Engineer: The target is an Immunity protein 43 domain-containing protein from Enterobacterales: MGFYYLSSMEWNGDLISFPDSKGRLFDFFIQDKGDGLFLQYTKPKGIAQENFSVERMKNADYLPAVTGIPIFSVRAKKILEMRIPGKINFYECVIDCKGNDNIFFMGKVNDYLPLISQSESLFRKLSDNRDVIFKPFFDYKEPFFIARDNTYRNYLVVSEEFVKICKEENIRMIDFLSC

The starting minibinder is: SKEERVRAELALGAFLLRDAKDALEHFLANDAGDPAKVKSFVDFLRQTLSFIADRIQKALDSPN

In silico complex, binder last:
């Protein structure tokens, strides 16, 4: 109990891609680097995979992205701003689905916490001597809603309390996978 | 390879420059008369150019 990945069981794999996914978007949203000033003057444009239906895009409150940046509908954004103020900053983006532009919001998570136990997690060494997590172990004792791991920042998890809020508010097309 | 990394950074840089050009056209049409907005927009341009230049230079300086 306590740690969940965000998922969408209606879509397997990464569904939304951005041209700047390894550049400023990664630096700002995942690594917490930079001030995000570029988002005042440019609007990220993402592309949905061809098999993503227009009807599902219209009804979605959450979209999975290749880079691991959570994407929320305006409805989900408003709910989360009310229920967990200060935990996520939202930045408008445009998602192209079969030639149609759809407005969504990229979520920058504000909490970076020591969620992953270094001593209890299993790591694998790559050929270039980089360690990657083979099997993470989450061990964090304080209350939270949504956070990235402070060391392995590509890991984004939510708490039971976050799951409860999403279910109470009927946030659509979001699922939770127990860690 | 170094050549592949440099080419990737050039492609990203071209995308970012095109995006910044569109932002400049919008800014000139709507905000150019407000000194506070001009300063903020100039800061955005400086950050964008520095980011592009620094990434290309890092790729050029990297080993093969």
């Amino acid at each position: 109990m306590g740690f969940y990945y965000l998922s969408s069981m209606e879509w397997n794999g990464d569904l939304i891609s951005f041209p700047d996914s390894k550049g400023r978007l990664f630096d700002f949203f995942i690594q917490d680097k930079g001030d995000g000033l570029f988002l005042q003057y440019t609007k990220p444009k993402g592309i949905a995979q061809e098999n993503f239906s227009v009807e599902r895009m219209k009804n979605a409150d959450y979209l999975p992205a290749v880079t691991g940046i959570p994407i929320f509908s305006v409805r989900a954004k408003k709910i989360l701003e009310m229920r967990i103020p200060g935990k996520i900053n939202f930045y408008e983006c445009v998602i192209d689905c079969k030639g149609n532009d759809n407005i969504f919001f990229m979520g920058k998570v504000n909490d970076y916490l020591p969620l992953i136990s270094q001593s209890e997690s299993l790591f694998r060494k790559l050929s270039d001597n980089r360690d990657v997590i083979f099997k993470p172990f989450f061990d964090y004792k304080e209350p939270f809603f949504i956070a990235r791991d402070n060391t392995y920042r590509n890991y984004l998890v939510v708490s039971e309390e976050f799951v409860k809020i999403c279910k109470e508010e009927n946030i659509r097309m979001i699922d939770f996978l127990s860690c | 390879s170094k050549e592949e990394r440099v080419r990737a950074e050039l492609a990203l840089g071209a995308f970012l420059l095109r995006d910044a050009k569109d932002a400049l056209e919008h800014f000139l049409a709507n905000d150019a008369g407000d000194p506070a907005k001009v300063k903020s927009f100039v800061d955005f341009l400086r950050q964008t150019l520095s980011f592009i230049a620094d990434r290309i230079q890092k790729a050029l300086d990297s080993p093969n």

Analyst: None of these binders has been made or tested; all structures and binding effects are predictions.

Engineer: Assume the binder's first mutation is F to L at position 44. Is binding predicted to drop?

Analyst: Yes, it's predicted to drop sharply. On the binder's second helix, F44 rests against target L37, F38, Y41 and T42. With leucine, no reliable bound arrangement emerges, suggesting that a smaller hydrophobic side chain cannot replace the ring.

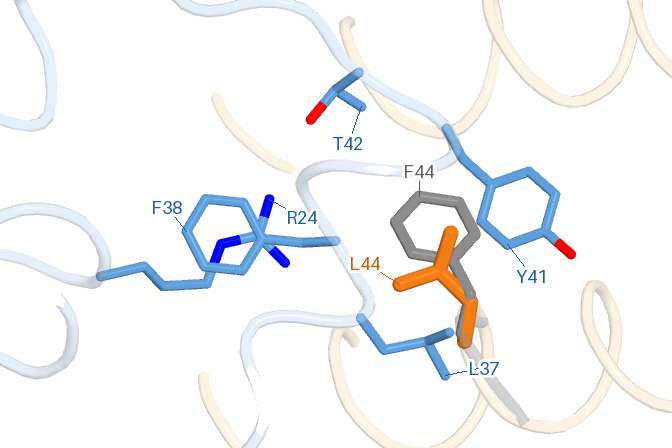
F to L at position 44, overlaid on the earlier pose, with the old side chain gray, the new one orange, and target L37, F38, Y41 and T42 blue. These views use one predicted model apiece and draw its polar contacts as dashes; some don't hold up in repeat predictions, and the text doesn't count them.

Engineer: Tell me what Q to N at position 47 does to affinity.

Analyst: It lowers predicted affinity. Binder Q47, on the second helix, hydrogen-bonds to target D35 and lies against L37. Asparagine, one carbon shorter, apparently cannot reach D35 and only grazes L37.

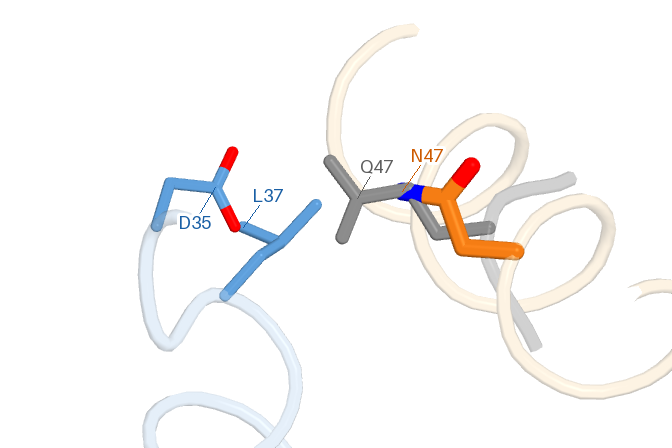
Q to N at position 47, beside target D35 and L37.

Engineer: Indicate whether D to F at position 19 raises, lowers or preserves binding.

Analyst: It greatly lowers predicted binding. D19, on the binder's first helix, touches target T42. The phenylalanine variant has no dependable pose, perhaps because a bulky, uncharged ring suits these polar surroundings poorly.

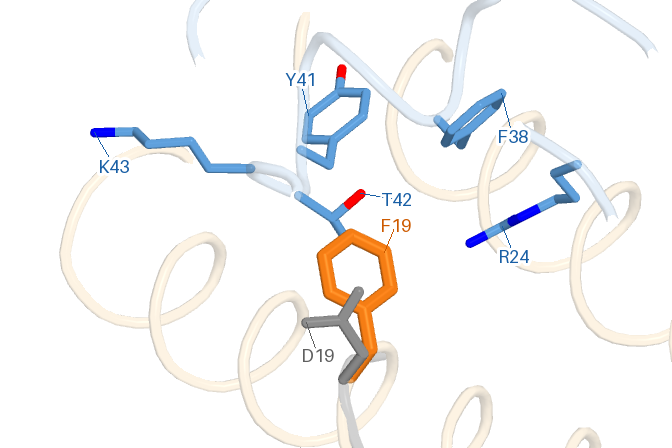
D to F at position 19, overlaid on the earlier pose near target R24, F38, Y41 and T42.

Engineer: Suppose we introduce D to K at position 43. Is binding expected to fall?

Analyst: No, it's expected to rise. On the binder's second helix, aspartate only brushes target L37. Lysine lies along L37 and forms a salt bridge with target D35, so both its length and its positive charge probably help. This becomes the working design.

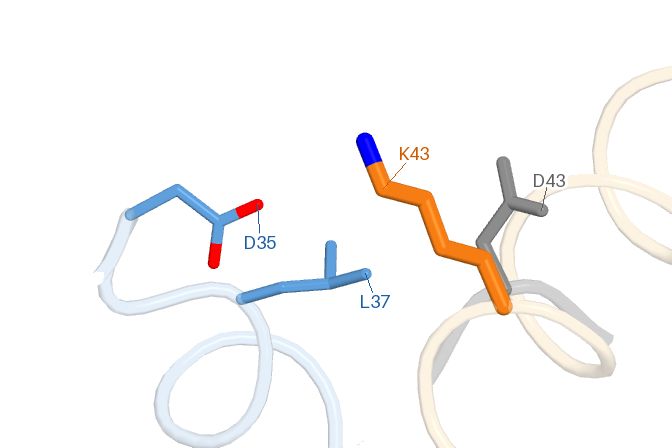
D to K at position 43, with target D35 and L37.

Engineer: What does F to Y at position 51 do to affinity?

Analyst: It raises computed affinity. This second-helix ring still sits against target G23 and R24, but now hydrogen-bonds to D20 and the backbone of R24. Tyrosine seems to add polar contacts without sacrificing packing. The working design takes Y51 alongside K43.

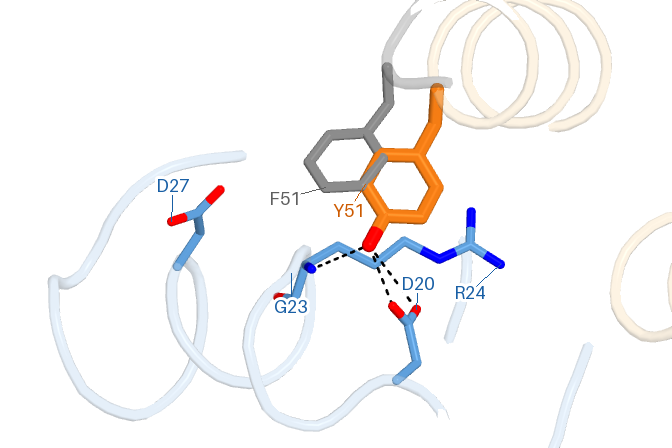
F to Y at position 51, among target D20, G23, R24 and D27.

Engineer: Does D to E at position 19 raise, lower or preserve binding?

Analyst: It raises predicted binding. The longer acid keeps the contact with target T42 and forms a salt bridge with R24, which plausibly outweighs approaching the negative D20. Elsewhere, binder Y51 trades its hydrogen bond to target D20 for bonds to D27 and the G23 backbone, and binder L12 loses contact with target P19. E19 joins the working design.

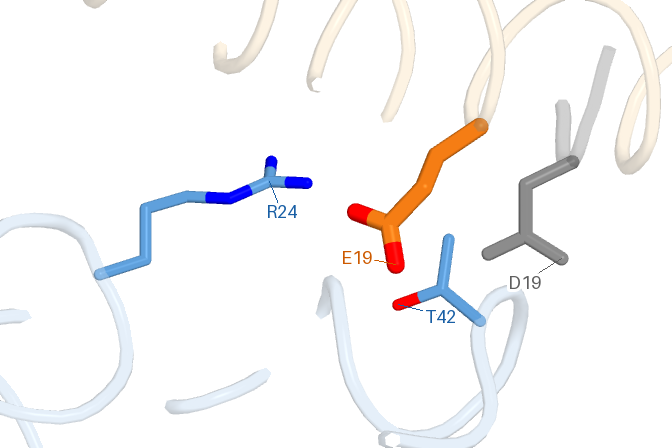
D to E at position 19, with target R24 and T42.

Engineer: Assume the next round brings F to T at position 44. Is binding predicted to drop?

Analyst: Yes, a steep drop is predicted, and the binder cannot be placed with confidence. Small, branched threonine probably cannot cover the surface that phenylalanine occupies across target L37, F38, Y41 and T42.

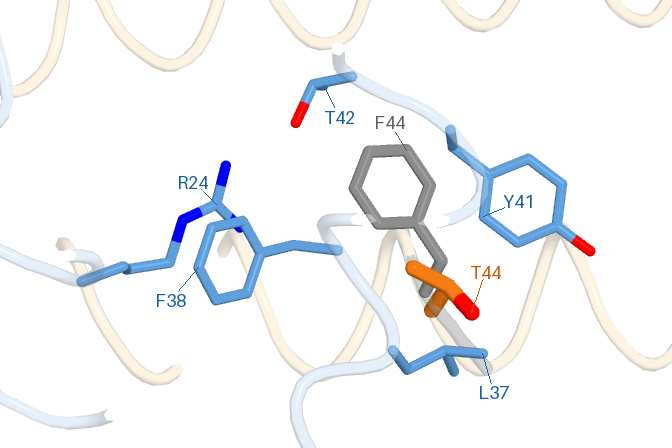
F to T at position 44, overlaid on the earlier pose beside target L37, F38, Y41 and T42.

Engineer: Tell me how F to R at position 41 affects affinity.

Analyst: It lowers modelled affinity severely. Binder F41, on the second helix, meets target Y41 through packing and a backbone hydrogen bond. Arginine yields no convincing complex, possibly because a flexible, charged side chain cannot supply that aromatic packing.

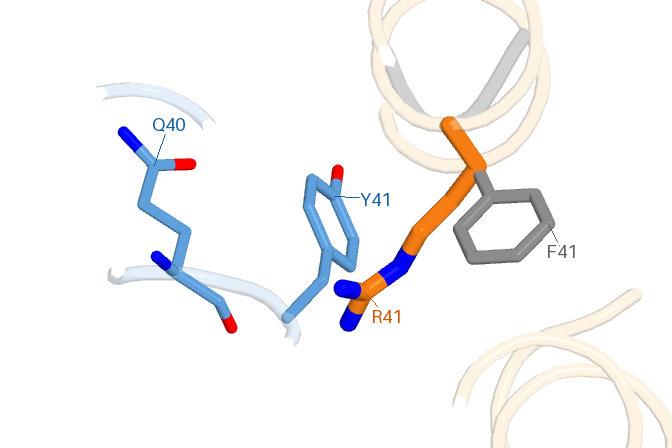
F to R at position 41, overlaid on the earlier pose near target Q40 and Y41.

Engineer: Indicate whether L to R at position 12 raises, lowers or preserves binding.

Analyst: It lowers predicted binding. The first-helix leucine rests on target D20, and arginine makes a salt bridge there. However, binder Y51 and R55 lose their hydrogen bonds to the target backbone at G23 and K22, respectively. Those losses may outweigh the new charge pair.

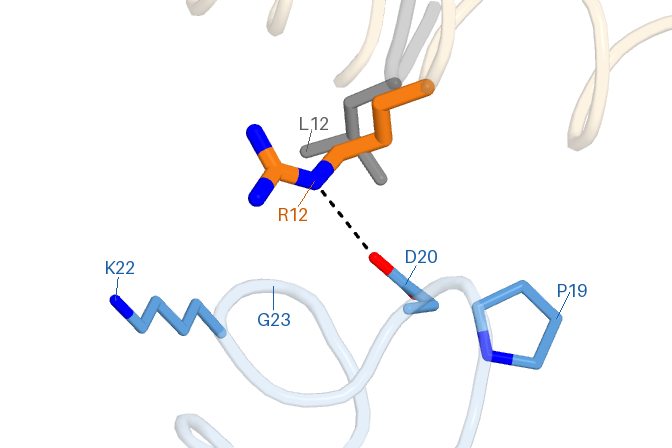
L to R at position 12, with target P19, D20, K22 and G23.

Engineer: Suppose we make F to Y at position 44. Is binding expected to drop?

Analyst: No, it's expected to stay about level. Tyrosine covers the same target residues, L37, F38, Y41 and T42. The ring appears to do the work, with no evident benefit from the hydroxyl. The working design keeps F44.

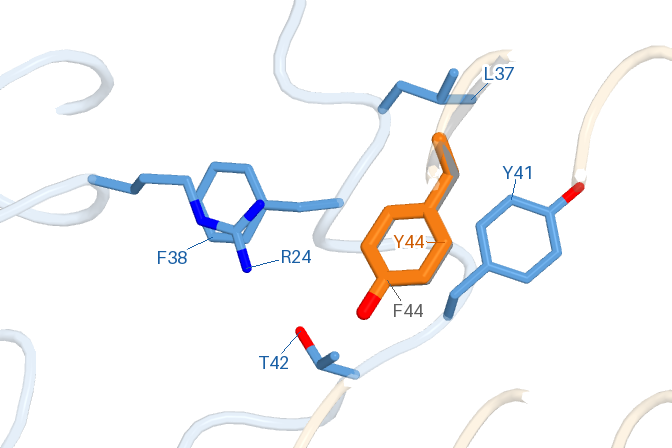
F to Y at position 44, beside target L37, F38, Y41 and T42.

Engineer: What does L to K at position 12 do to affinity?

Analyst: It reduces predicted affinity. Lysine gives up leucine's contact with target D20 and finds no lasting partner. Binder Y51 loses its bonds to target G23 and D27, and binder R55 its bond to target K22. Both positive replacements thus seem to unsettle other contacts.

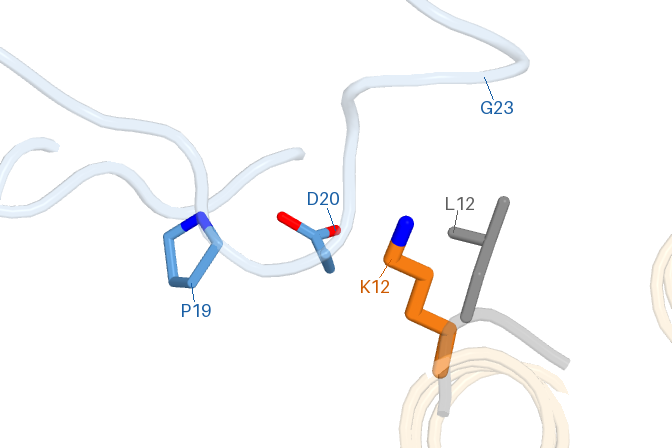
L to K at position 12, near target P19, D20 and G23.

Engineer: Does E to Y at position 19 raise, lower or preserve binding?

Analyst: It lowers computed binding by a wide margin. Tyrosine still touches target T42 and adds a hydrogen bond to the K45 backbone, but the salt bridge to R24 disappears. Together with the phenylalanine result, this suggests the position prefers an acid to a ring.

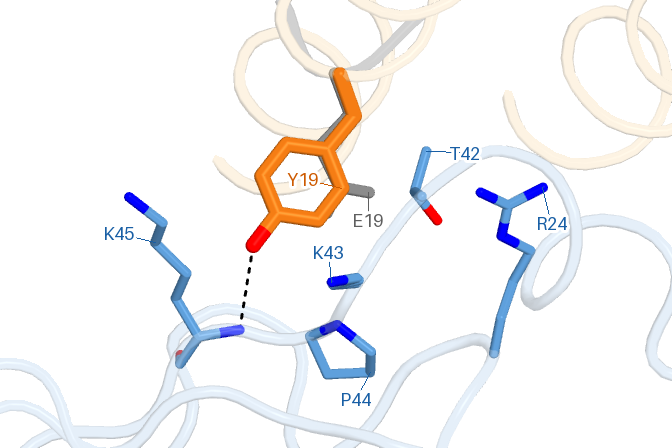
E to Y at position 19, with target R24, T42 and K45.

Engineer: Assume F to M at position 44 is introduced. Is binding predicted to fall?

Analyst: Yes, it's predicted to fall a long way, with no trustworthy pose remaining. Methionine is hydrophobic but flexible, and presumably lacks the flat face that phenylalanine presents to the target around F38 and Y41.

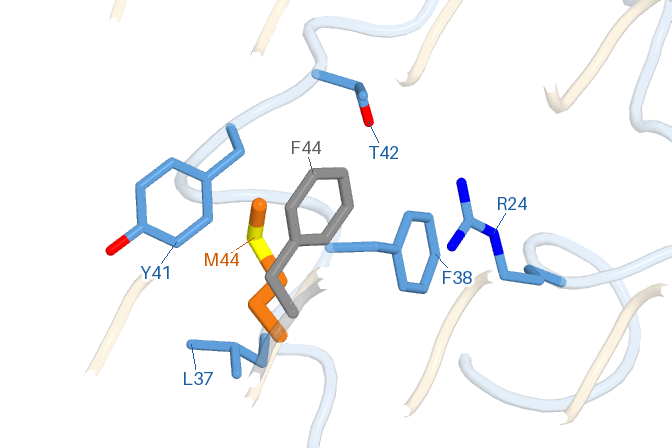
F to M at position 44, overlaid on the earlier pose with target L37, F38, Y41 and T42.

Engineer: Tell me what F to S at position 44 does to affinity.

Analyst: It cuts predicted affinity drastically, and the binder's placement becomes uncertain. Tiny, polar serine would likely leave bare the hydrophobic target patch that phenylalanine covers.

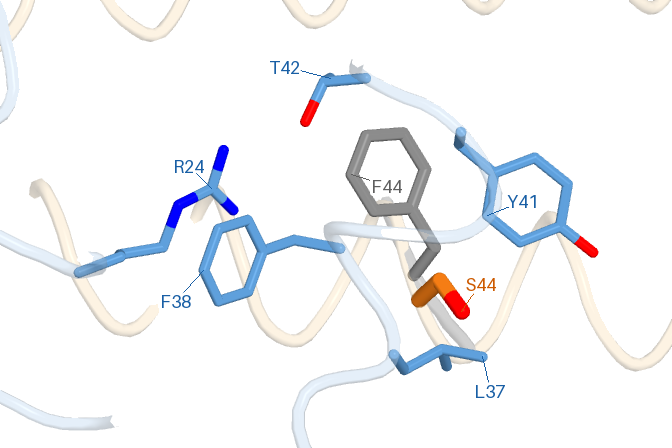
F to S at position 44, overlaid on the earlier pose near target L37, F38, Y41 and T42.

Engineer: Indicate whether F to Y at position 15 raises, lowers or preserves binding.

Analyst: It roughly preserves predicted binding. Binder F15, on the first helix, touches target P19 and D20, while tyrosine retains only P19. That difference apparently matters little, and F15 stays.

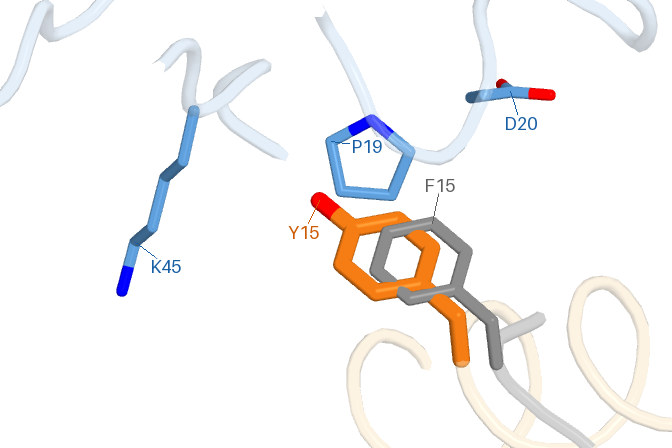
F to Y at position 15, with target P19, D20 and K45.

Engineer: Suppose the mutation is S to T at position 40. Is binding expected to drop?

Analyst: No, it's expected to hold about steady. The second-helix serine hydrogen-bonds to target Y41, whereas threonine nestles against L37 and Y41. The added packing may offset the lost bond. S40 stays.

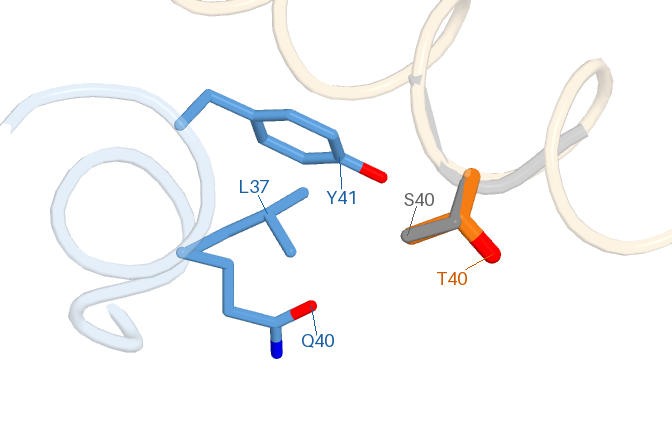
S to T at position 40, beside target L37, Q40 and Y41.

Engineer: Which design comes out best overall?

Analyst: The one combining D to K at position 43, F to Y at position 51 and D to E at position 19. It has a confidently modelled interface and is predicted to bind far better than the start: SKEERVRAELALGAFLLREAKDALEHFLANDAGDPAKVKSFVKFLRQTLSYIADRIQKALDSPN

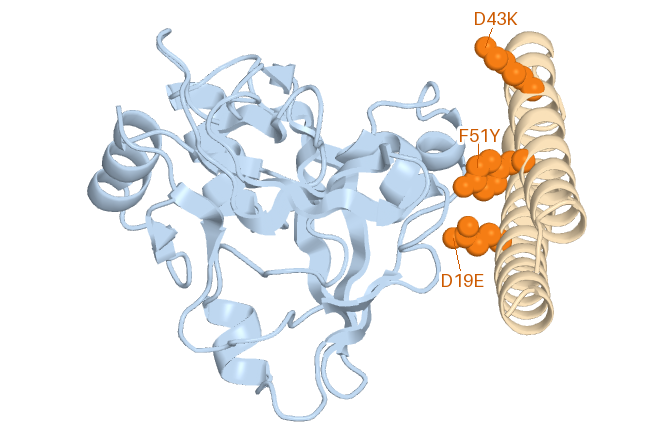
The whole final complex, with the target pale blue, the binder pale orange, and side chains that differ from the start as orange spheres.

Engineer: What does this target want from a binder?

Analyst: The predictions favor an aromatic ring, phenylalanine or tyrosine, at binder position 44 against the target's L37, F38, Y41 and T42, with binder F41 also meeting target Y41. Around that core, they favor polar side chains with enough reach: binder K43 and Q47 for target D35, binder E19 for target R24, and binder Y51 for target D27 and the backbone of G23 and R24. Binder position 15 accepts phenylalanine or tyrosine, and position 40 serine or threonine.

They argue against nonaromatic residues at binder position 44, arginine at 41, rings at 19 and a shorter amide at 47. At position 12 they favor leucine over a positive charge, even one that pairs with target D20.